# A nanobody against the DAC domain of DisA

The surface this nanobody covers lies on the DAC domain of DisA, the DNA integrity scanning protein of *Mycobacterium tuberculosis*. Loops, a helix and a strand form a hydrophobic patch with polar and charged borders.

Target sequence: RPTLREAVARLAPGTGLRDGLERILRGRTGALIVLGHDENVEAICDGGFSLDVRYAATRLRELCKMDGAVVLSTDGSRIVRANVQLVPDPSIPTDESGTRHRSAERAAIQTGYPVISVSHSMNIVTVYVRGERHVLTDS

Starting nanobody: EVQLVESGGGLVQPGGSLTLSCAASGFTFTDYIMAWYRQAPGKKRELVAFIASDGFAFYMDSVKGRFTISRDNAKNSVYLQMNSLRAEDTAVYYCAANDKATFRSSWGQGTLVTVSS

Predicted starting complex, target first:
């Protein structure tokens, strides 16, 4: 399972994931993105679509216009779920106040994968990994 | 009650074309993302394409460039234009409606498409 440092490295300028996140911010939508996929991630996904398409920043941006979450393969090369409701264990403690941020933190703790929450209203990208969090600024 | 009725399936030669239709009733059509799935014998049901109420269409890589999904919100209908058909496209095709509020899907009974010489 990735560390916070490894997860944040995937968002470095010039990466495809960073390009996708910048497109989401410019498109003025929120997002909830899980950076990994296995049986534990599937266990907290409800509804939505199962897909298997090559990752592209434009595809990520378009899929994030729908409510719910997008799930990437563990190596980030594929988009495997979209429009899913994340239903992590509600007993997992969280200090976050917003529903999206609370779901992201709990999902990251429960699955061990990084989860990204994008808040358009605050122009903030937050990465959650195993109970740690990191806020990315525009730069 | 959500009702979805597919039509337009049949036997077609490789390289041929076919249009599938799905008539929807029993719900507010624009509250749903409409989709086509297919299931080949012995395989799991797989997504083919979906189309949001605003016309945003998304395709699986295996059909992109050959299939076109469209919807007519005035007629509560969704369509799948299938071109350049291949033997591997042989399957029962299902219309589905995904509720934007609950994330749950409702399904039609399917229409068979057979691509064979």
């Amino acid at each position: 399972r990735p560390t916070l440092r490894e997860a944040v490295a995937r968002l470095a300028p010039g990466t495809g994931l960073r390009d996708g996140l910048e497109r989401i911010l410019r498109g003025r939508t929120g997002a909830l993105i899980v950076l990994g996929h296995d049986e534990n991630v599937e266990a907290i996904c409800d509804g939505g679509f199962s897909l298997d398409v090559r990752y592209a920043a434009t595809r990520l941006r378009e899929l994030c216009k729908m409510d719910g979450a997008v799930v990437l393969s563990t190596d980030g090369s594929r988009i495997v779920r979209a429009n899913v409701q994340l239903v992590p264990d509600p007993s997992i403690p969280t200090d976050e106040s917003g529903t999206r941020h609370r779901s992201a933190e709990r999902a990251a703790i429960q699955t061990g994968y990084p989860v990204i929450s994008v808040s358009h209203s605050m122009n903030i990208v937050t990465v959650y990994v195993r109970g740690e969090r990191h806020v990315l600024t525009d730069s | 009650e959500v009702q979805l009725v597919e039509s337009g399936g049949g036997l077609v030669q490789p390289g041929g074309s076919l249009t599938l239709s799905c008539a929807a009733s029993g719900f507010t059509f624009t509250d749903y993302i409409m989709a086509w799935y297919r299931q080949a014998p012995g395989k799991k049901r797989e997504l083919v394409a979906f189309i949001a109420s605003d016309g945003f269409a998304f395709y699986m890589d295996s059909v992109k460039g050959r299939f076109t999904i469209s919807r007519d919100n005035a007629k509560n209908s969704v369509y799948l234009q299938m071109n350049s058909l291949r033997a591997e496209d042989t399957a029962v095709y299902y219309c589905a409606a995904n509720d934007k509020a609950t994330f749950r899907s409702s399904w039609g009974q399917g229409t068979l498409v057979t691509v064979s010489s």

Numbering is sequential along each chain, not by antibody convention. Initially, binder I33, L47, F50, F58, M60 and N98 cover a patch of target F49, L51, V53, L63 and M66. In CDR3, binder F103 lies against target D67, G68, N83 and Q85 and forms a backbone hydrogen bond with target G48.

All structures and outcomes here come from computation, not experiment. Each candidate is compared with its parent, the best design so far.

## CDR3 and the hydrophobic patch

If F103R/R104K/S105T is introduced, the predicted verdict for binding is severe impairment. In the parent, F103 makes nearly all of this segment's contacts, while R104 only grazes target D46. The candidate cannot be placed reliably, so contacts cannot identify the culprit.

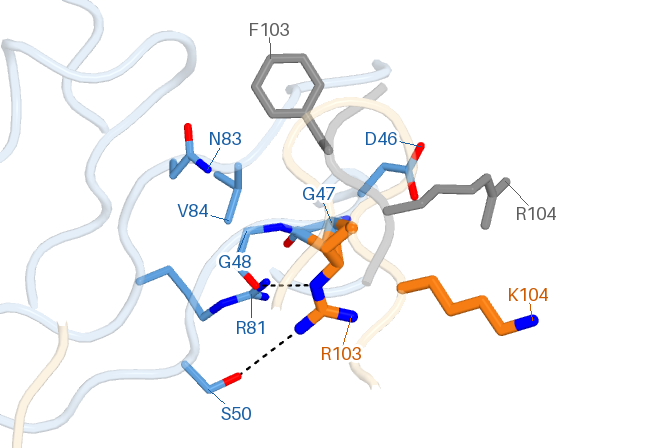
F103R and R104K near target D46, G48 and N83, with old side chains gray, new ones orange and target residues blue. Dashes in these pictures mark polar contacts in a single prediction; only those that persist from model to model count as bonds in the text.

As for A35F/F50V/N98Y, this candidate is predicted to bind far more loosely. It removes the ring covering target F49, L63 and M66 and enlarges two side chains beside target F49. No dependable pose emerges; lost packing and crowding are both plausible.

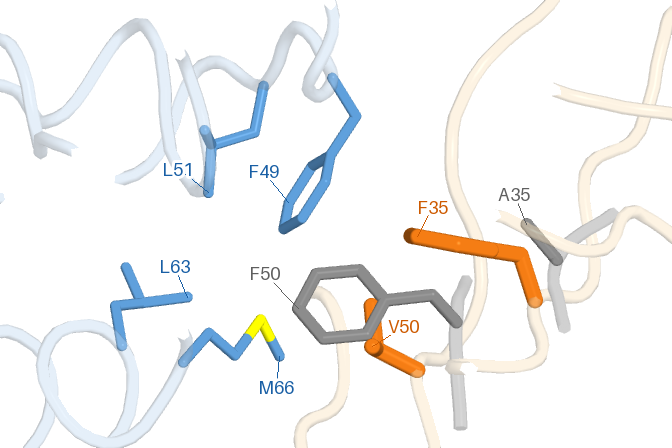
F50V and A35F with target F49, L51, L63 and M66.

By calculation, I33Q/F56H/N98D appears to compromise binding badly. Binder I33 and N98 ordinarily touch target F49, and binder F56 meets target E62. The new arrangement is uncertain, but burying added polarity against a hydrophobic patch is probably costly.

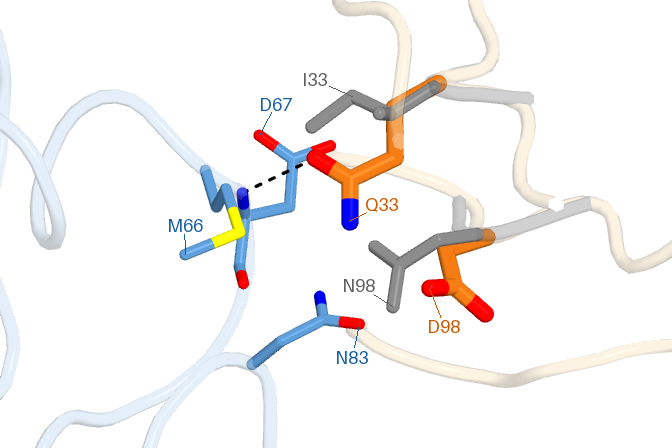
I33Q and N98D near target M66, D67 and N83, with the parent overlaid on the new pose.

Think of F50N/F56R/F58L as a predicted downgrade to binding. The pose changes: binder N50 keeps target F49 and hydrogen-bonds to the G48 backbone, but leaves L63 and M66. Binder L58 trades target V53, R59 and L63 for F49 and S50, and binder R56 finds no steady partner. The rings may have held the nanobody against the helix.

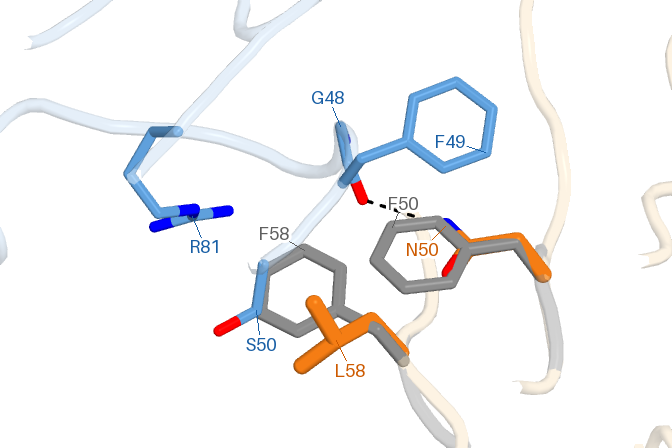
F58L and F50N near target G48, F49 and S50, with the parent overlaid on the new pose.

What F56R/F103L does to modelled binding is reduce it. Binder L103 keeps the backbone bond to target G48, and binder R56 moves from target E62 to K65. Elsewhere, binder F58 and D61 lose target V53, and D61 loses its bond to the target R54 backbone, which may explain the decline.

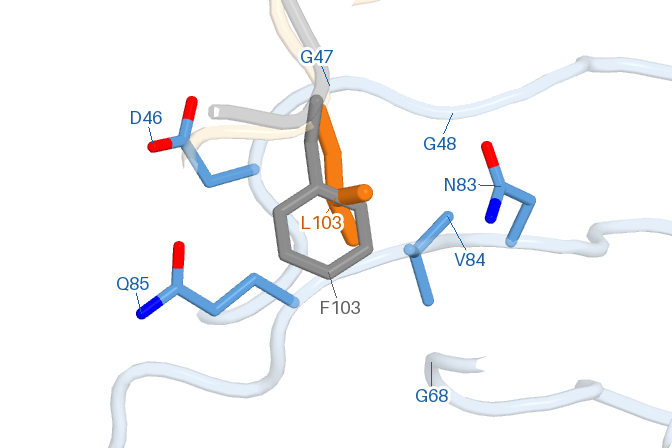
F103L with target G47, G48, N83, V84 and Q85.

Binding is next examined for A52P/F103R/S105T, and the computed result is a gain over the parent. Binder P52 reaches target M66, where alanine made no steady contact. Binder R103 exchanges the target G48 bond for hydrogen bonds to Q85 and the N83 backbone; binder T105 stays unengaged. F103R/S105T fared badly alongside R104K, so the accompanying mutation evidently matters. This candidate becomes the parent.

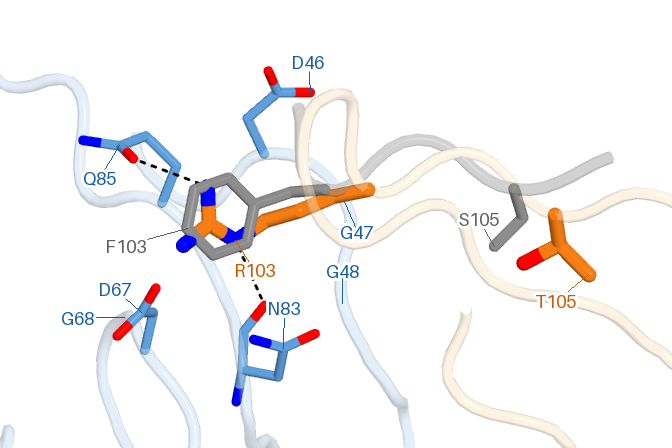
F103R and S105T with target G47, G48, N83 and Q85.

## CDR2 against the target helix

If F50M/F58V is introduced, the expected verdict is a large impairment of binding. Binder M50 retains target F49 and M66 but loses L63. Binder V58 merely brushes target V53 and L63, whereas phenylalanine covered both, plus L51 and R59. These side chains probably cannot fill the space as the rings do.

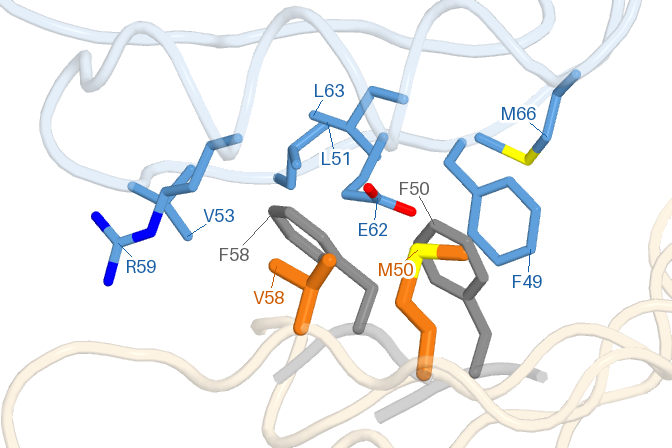
F50M and F58V with target F49, V53, L63 and M66.

With F50L/F56I/R104L, the nanobody is predicted to bind more loosely. Binder L50 also misses target L63, binder I56 scarcely reaches target E62 and K65, and binder L104 forfeits the parent's salt bridge to target D46. New salt bridges elsewhere apparently do not compensate.

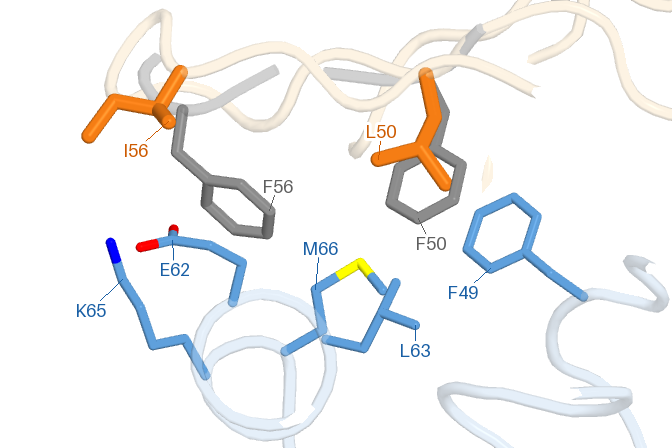
F50L and F56I with target F49, E62, L63, K65 and M66.

## The polar border and the neighbouring patch

According to the calculations, R103Y/R104K/T105S appears to boost binding. Binder Y103 restores the backbone bond to target G48 and the packing against D67 and G68, a likely source of the gain. Binder K104 preserves the salt bridge to target D46, and binder S105 has no steady contact. All three mutations carry forward.

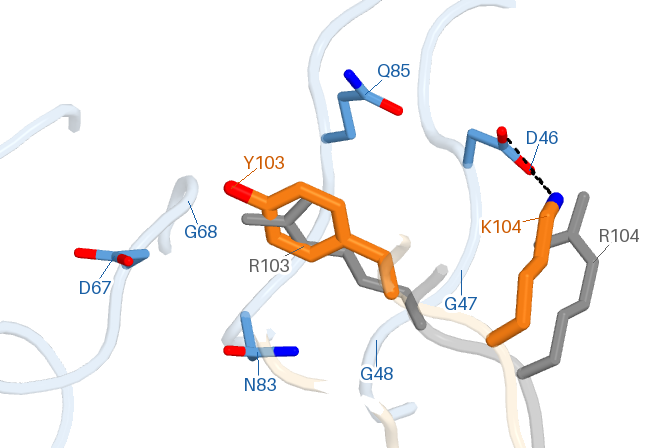
R103Y and R104K with target D46, G48, D67 and G68.

Think of P52M/Y103K as a steep downgrade to predicted binding. It replaces both the rigid proline against target M66 and the ring against target D67 and Q85. Without a trustworthy pose, the contacts cannot apportion blame.

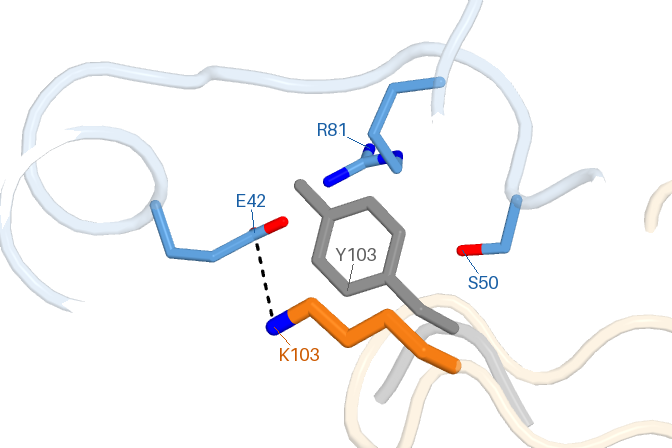
Y103K near target E42, S50 and R81, with the parent overlaid on the new pose.

What I33A/F50E/Y103N does to expected binding is reduce it sharply. Binder I33 and F50 both covered target F49 and M66; one now shrinks and the other becomes charged, while CDR3 loses its ring. No reliable pose remains, plausibly because so much nonpolar surface is gone.

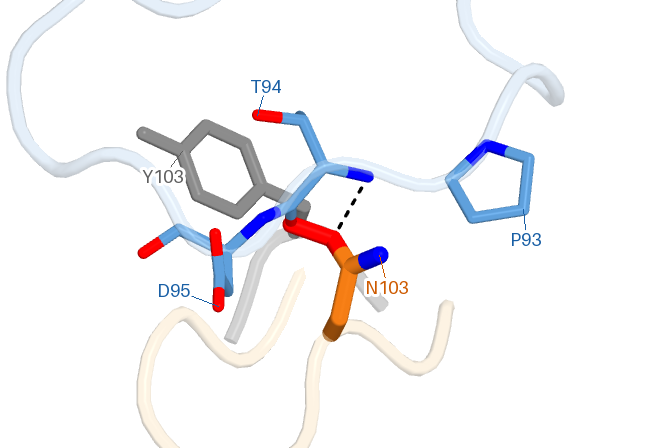
Y103N near target P93, T94 and D95, with the parent overlaid on the new pose.

For F50E/F58E, the computed binding result is a heavy loss relative to the parent. Both rings contacted target L63, and the candidate has no settled placement. Although target R59 could pair with a glutamate, stripping water from two carboxylates over this patch probably costs too much.

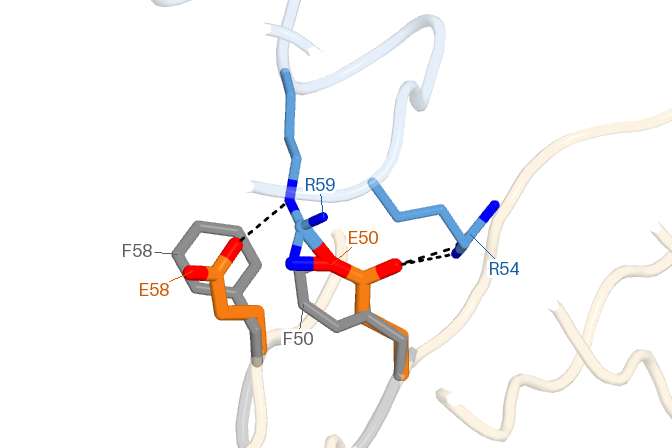
F50E and F58E near target R54 and R59, with the parent overlaid on the new pose.

If F56S/Y103K is introduced, the predicted verdict is a slight improvement in binding. Binder K103 keeps the target G48 backbone bond and the packing along N83, V84 and Q85, and adds a salt bridge to D67. Lysine seems suited here, with a hydrocarbon stem for packing and a charged tip. Meanwhile, binder S56 only skims target E62, and binder P52 loses target M66. Since K103 is tolerated here, suspicion for the P52M/Y103K loss shifts toward methionine or that pairing. This candidate becomes the parent.

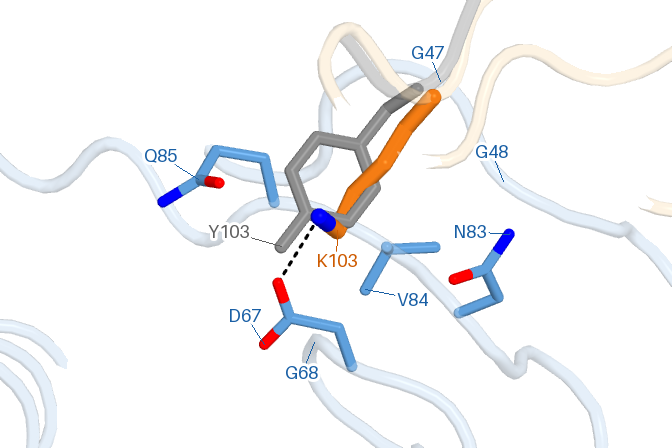
Y103K with target G48, D67, N83, V84 and Q85.

## The helix face and the acidic loop residues

As for F58Y/K103T/K104H, the nanobody is expected to bind much more loosely. It gives up the lysines paired with target D67 and D46 and adds a hydroxyl to the ring against target L51 and V53. Either change could hurt, and the pose is too uncertain to decide.

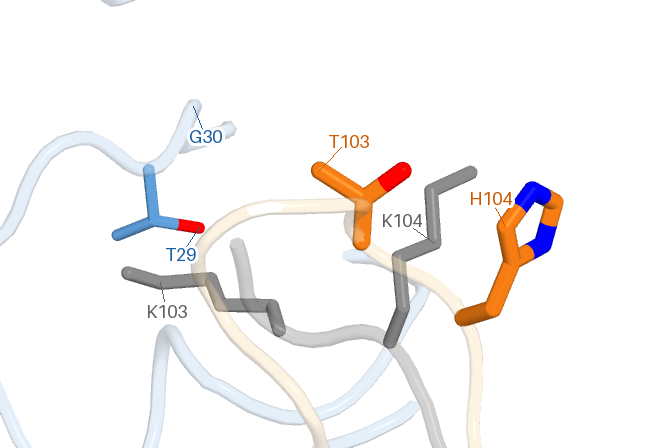
K103T and K104H near target T29 and G30, with the parent overlaid on the new pose.

In the prediction, I33L/F58Y/K104R appears to compromise binding severely. Binder L33 and R104 keep their predecessors' contacts, but Y58 leaves target L51, V53 and R59 and rests on E62 and L63. Binder L47 and F50 also lose target F49. The hydroxyl may displace the ring and disturb its neighbours, though F58Y is not tested alone.

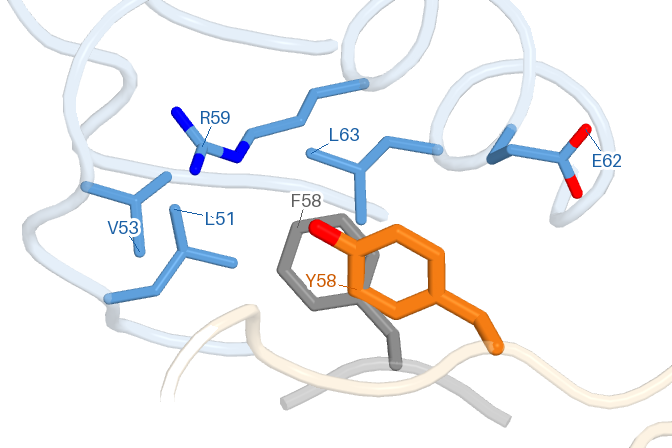
F58Y with target L51, V53, R59, E62 and L63.

Think of I33F/F58Y/N98M as a major downgrade to modelled binding. Besides repeating the tyrosine, it adds bulk near target F49 and removes the binder amide that hydrogen-bonds to target N83. Crowding is possible, but no credible pose confirms it.

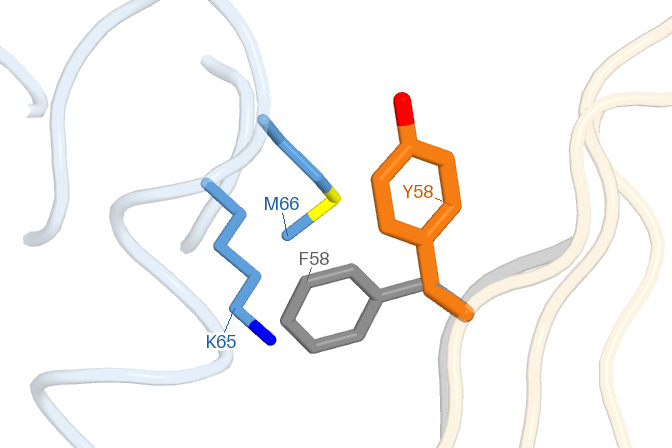
F58Y near target K65 and M66, with the parent overlaid on the new pose.

What Y59W/K103H/K104N does to predicted binding is reduce it greatly. Binder H103 hydrogen-bonds to target N83 but lacks the D67 salt bridge and G48 backbone bond. Binder N104 loses target D46, and binder W59 loses a marginal contact with target V53. Removing both positive charges likely contributes.

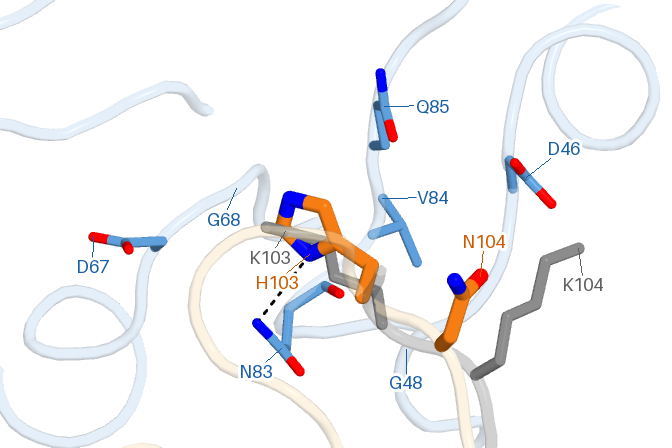
K103H and K104N with target D46, G48, D67 and N83.

## The whole interface

The best design overall is the F56S/Y103K candidate, which differs from the start by A52P/F56S/F103K/R104K. Its interface is modelled with confidence, and its predicted binding is far better than the starting nanobody's.

Final sequence: EVQLVESGGGLVQPGGSLTLSCAASGFTFTDYIMAWYRQAPGKKRELVAFIPSDGSAFYMDSVKGRFTISRDNAKNSVYLQMNSLRAEDTAVYYCAANDKATKKSSWGQGTLVTVSS

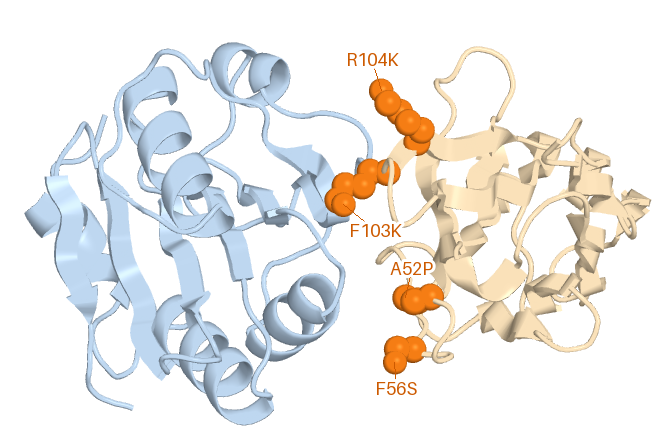
The final complex, with the target pale blue, the binder pale orange and side chains that differ from the start as orange spheres.

The predictions favor a hydrophobic centre, with binder F50 and F58 meeting at target L63, binder I33 over target F49 and M66, and framework L47 and M60 alongside. At the borders, binder D61 pairs with target R59 and R78, and binder N98 hydrogen-bonds to target N83.

In CDR3, they favor lysine or tyrosine at 103, lying along target N83 to Q85 with a backbone bond to G48, and a positive side chain at 104 facing target D46. Proline at binder 52 is present in every improved design, while binder 56 can be small.

They disfavor aliphatic, polar or acidic replacements for binder F50 and F58, tyrosine at 58, added bulk around target F49, and losing both CDR3 lysines. Because every candidate combines mutations, these preferences remain inferences that depend on the surrounding sequence.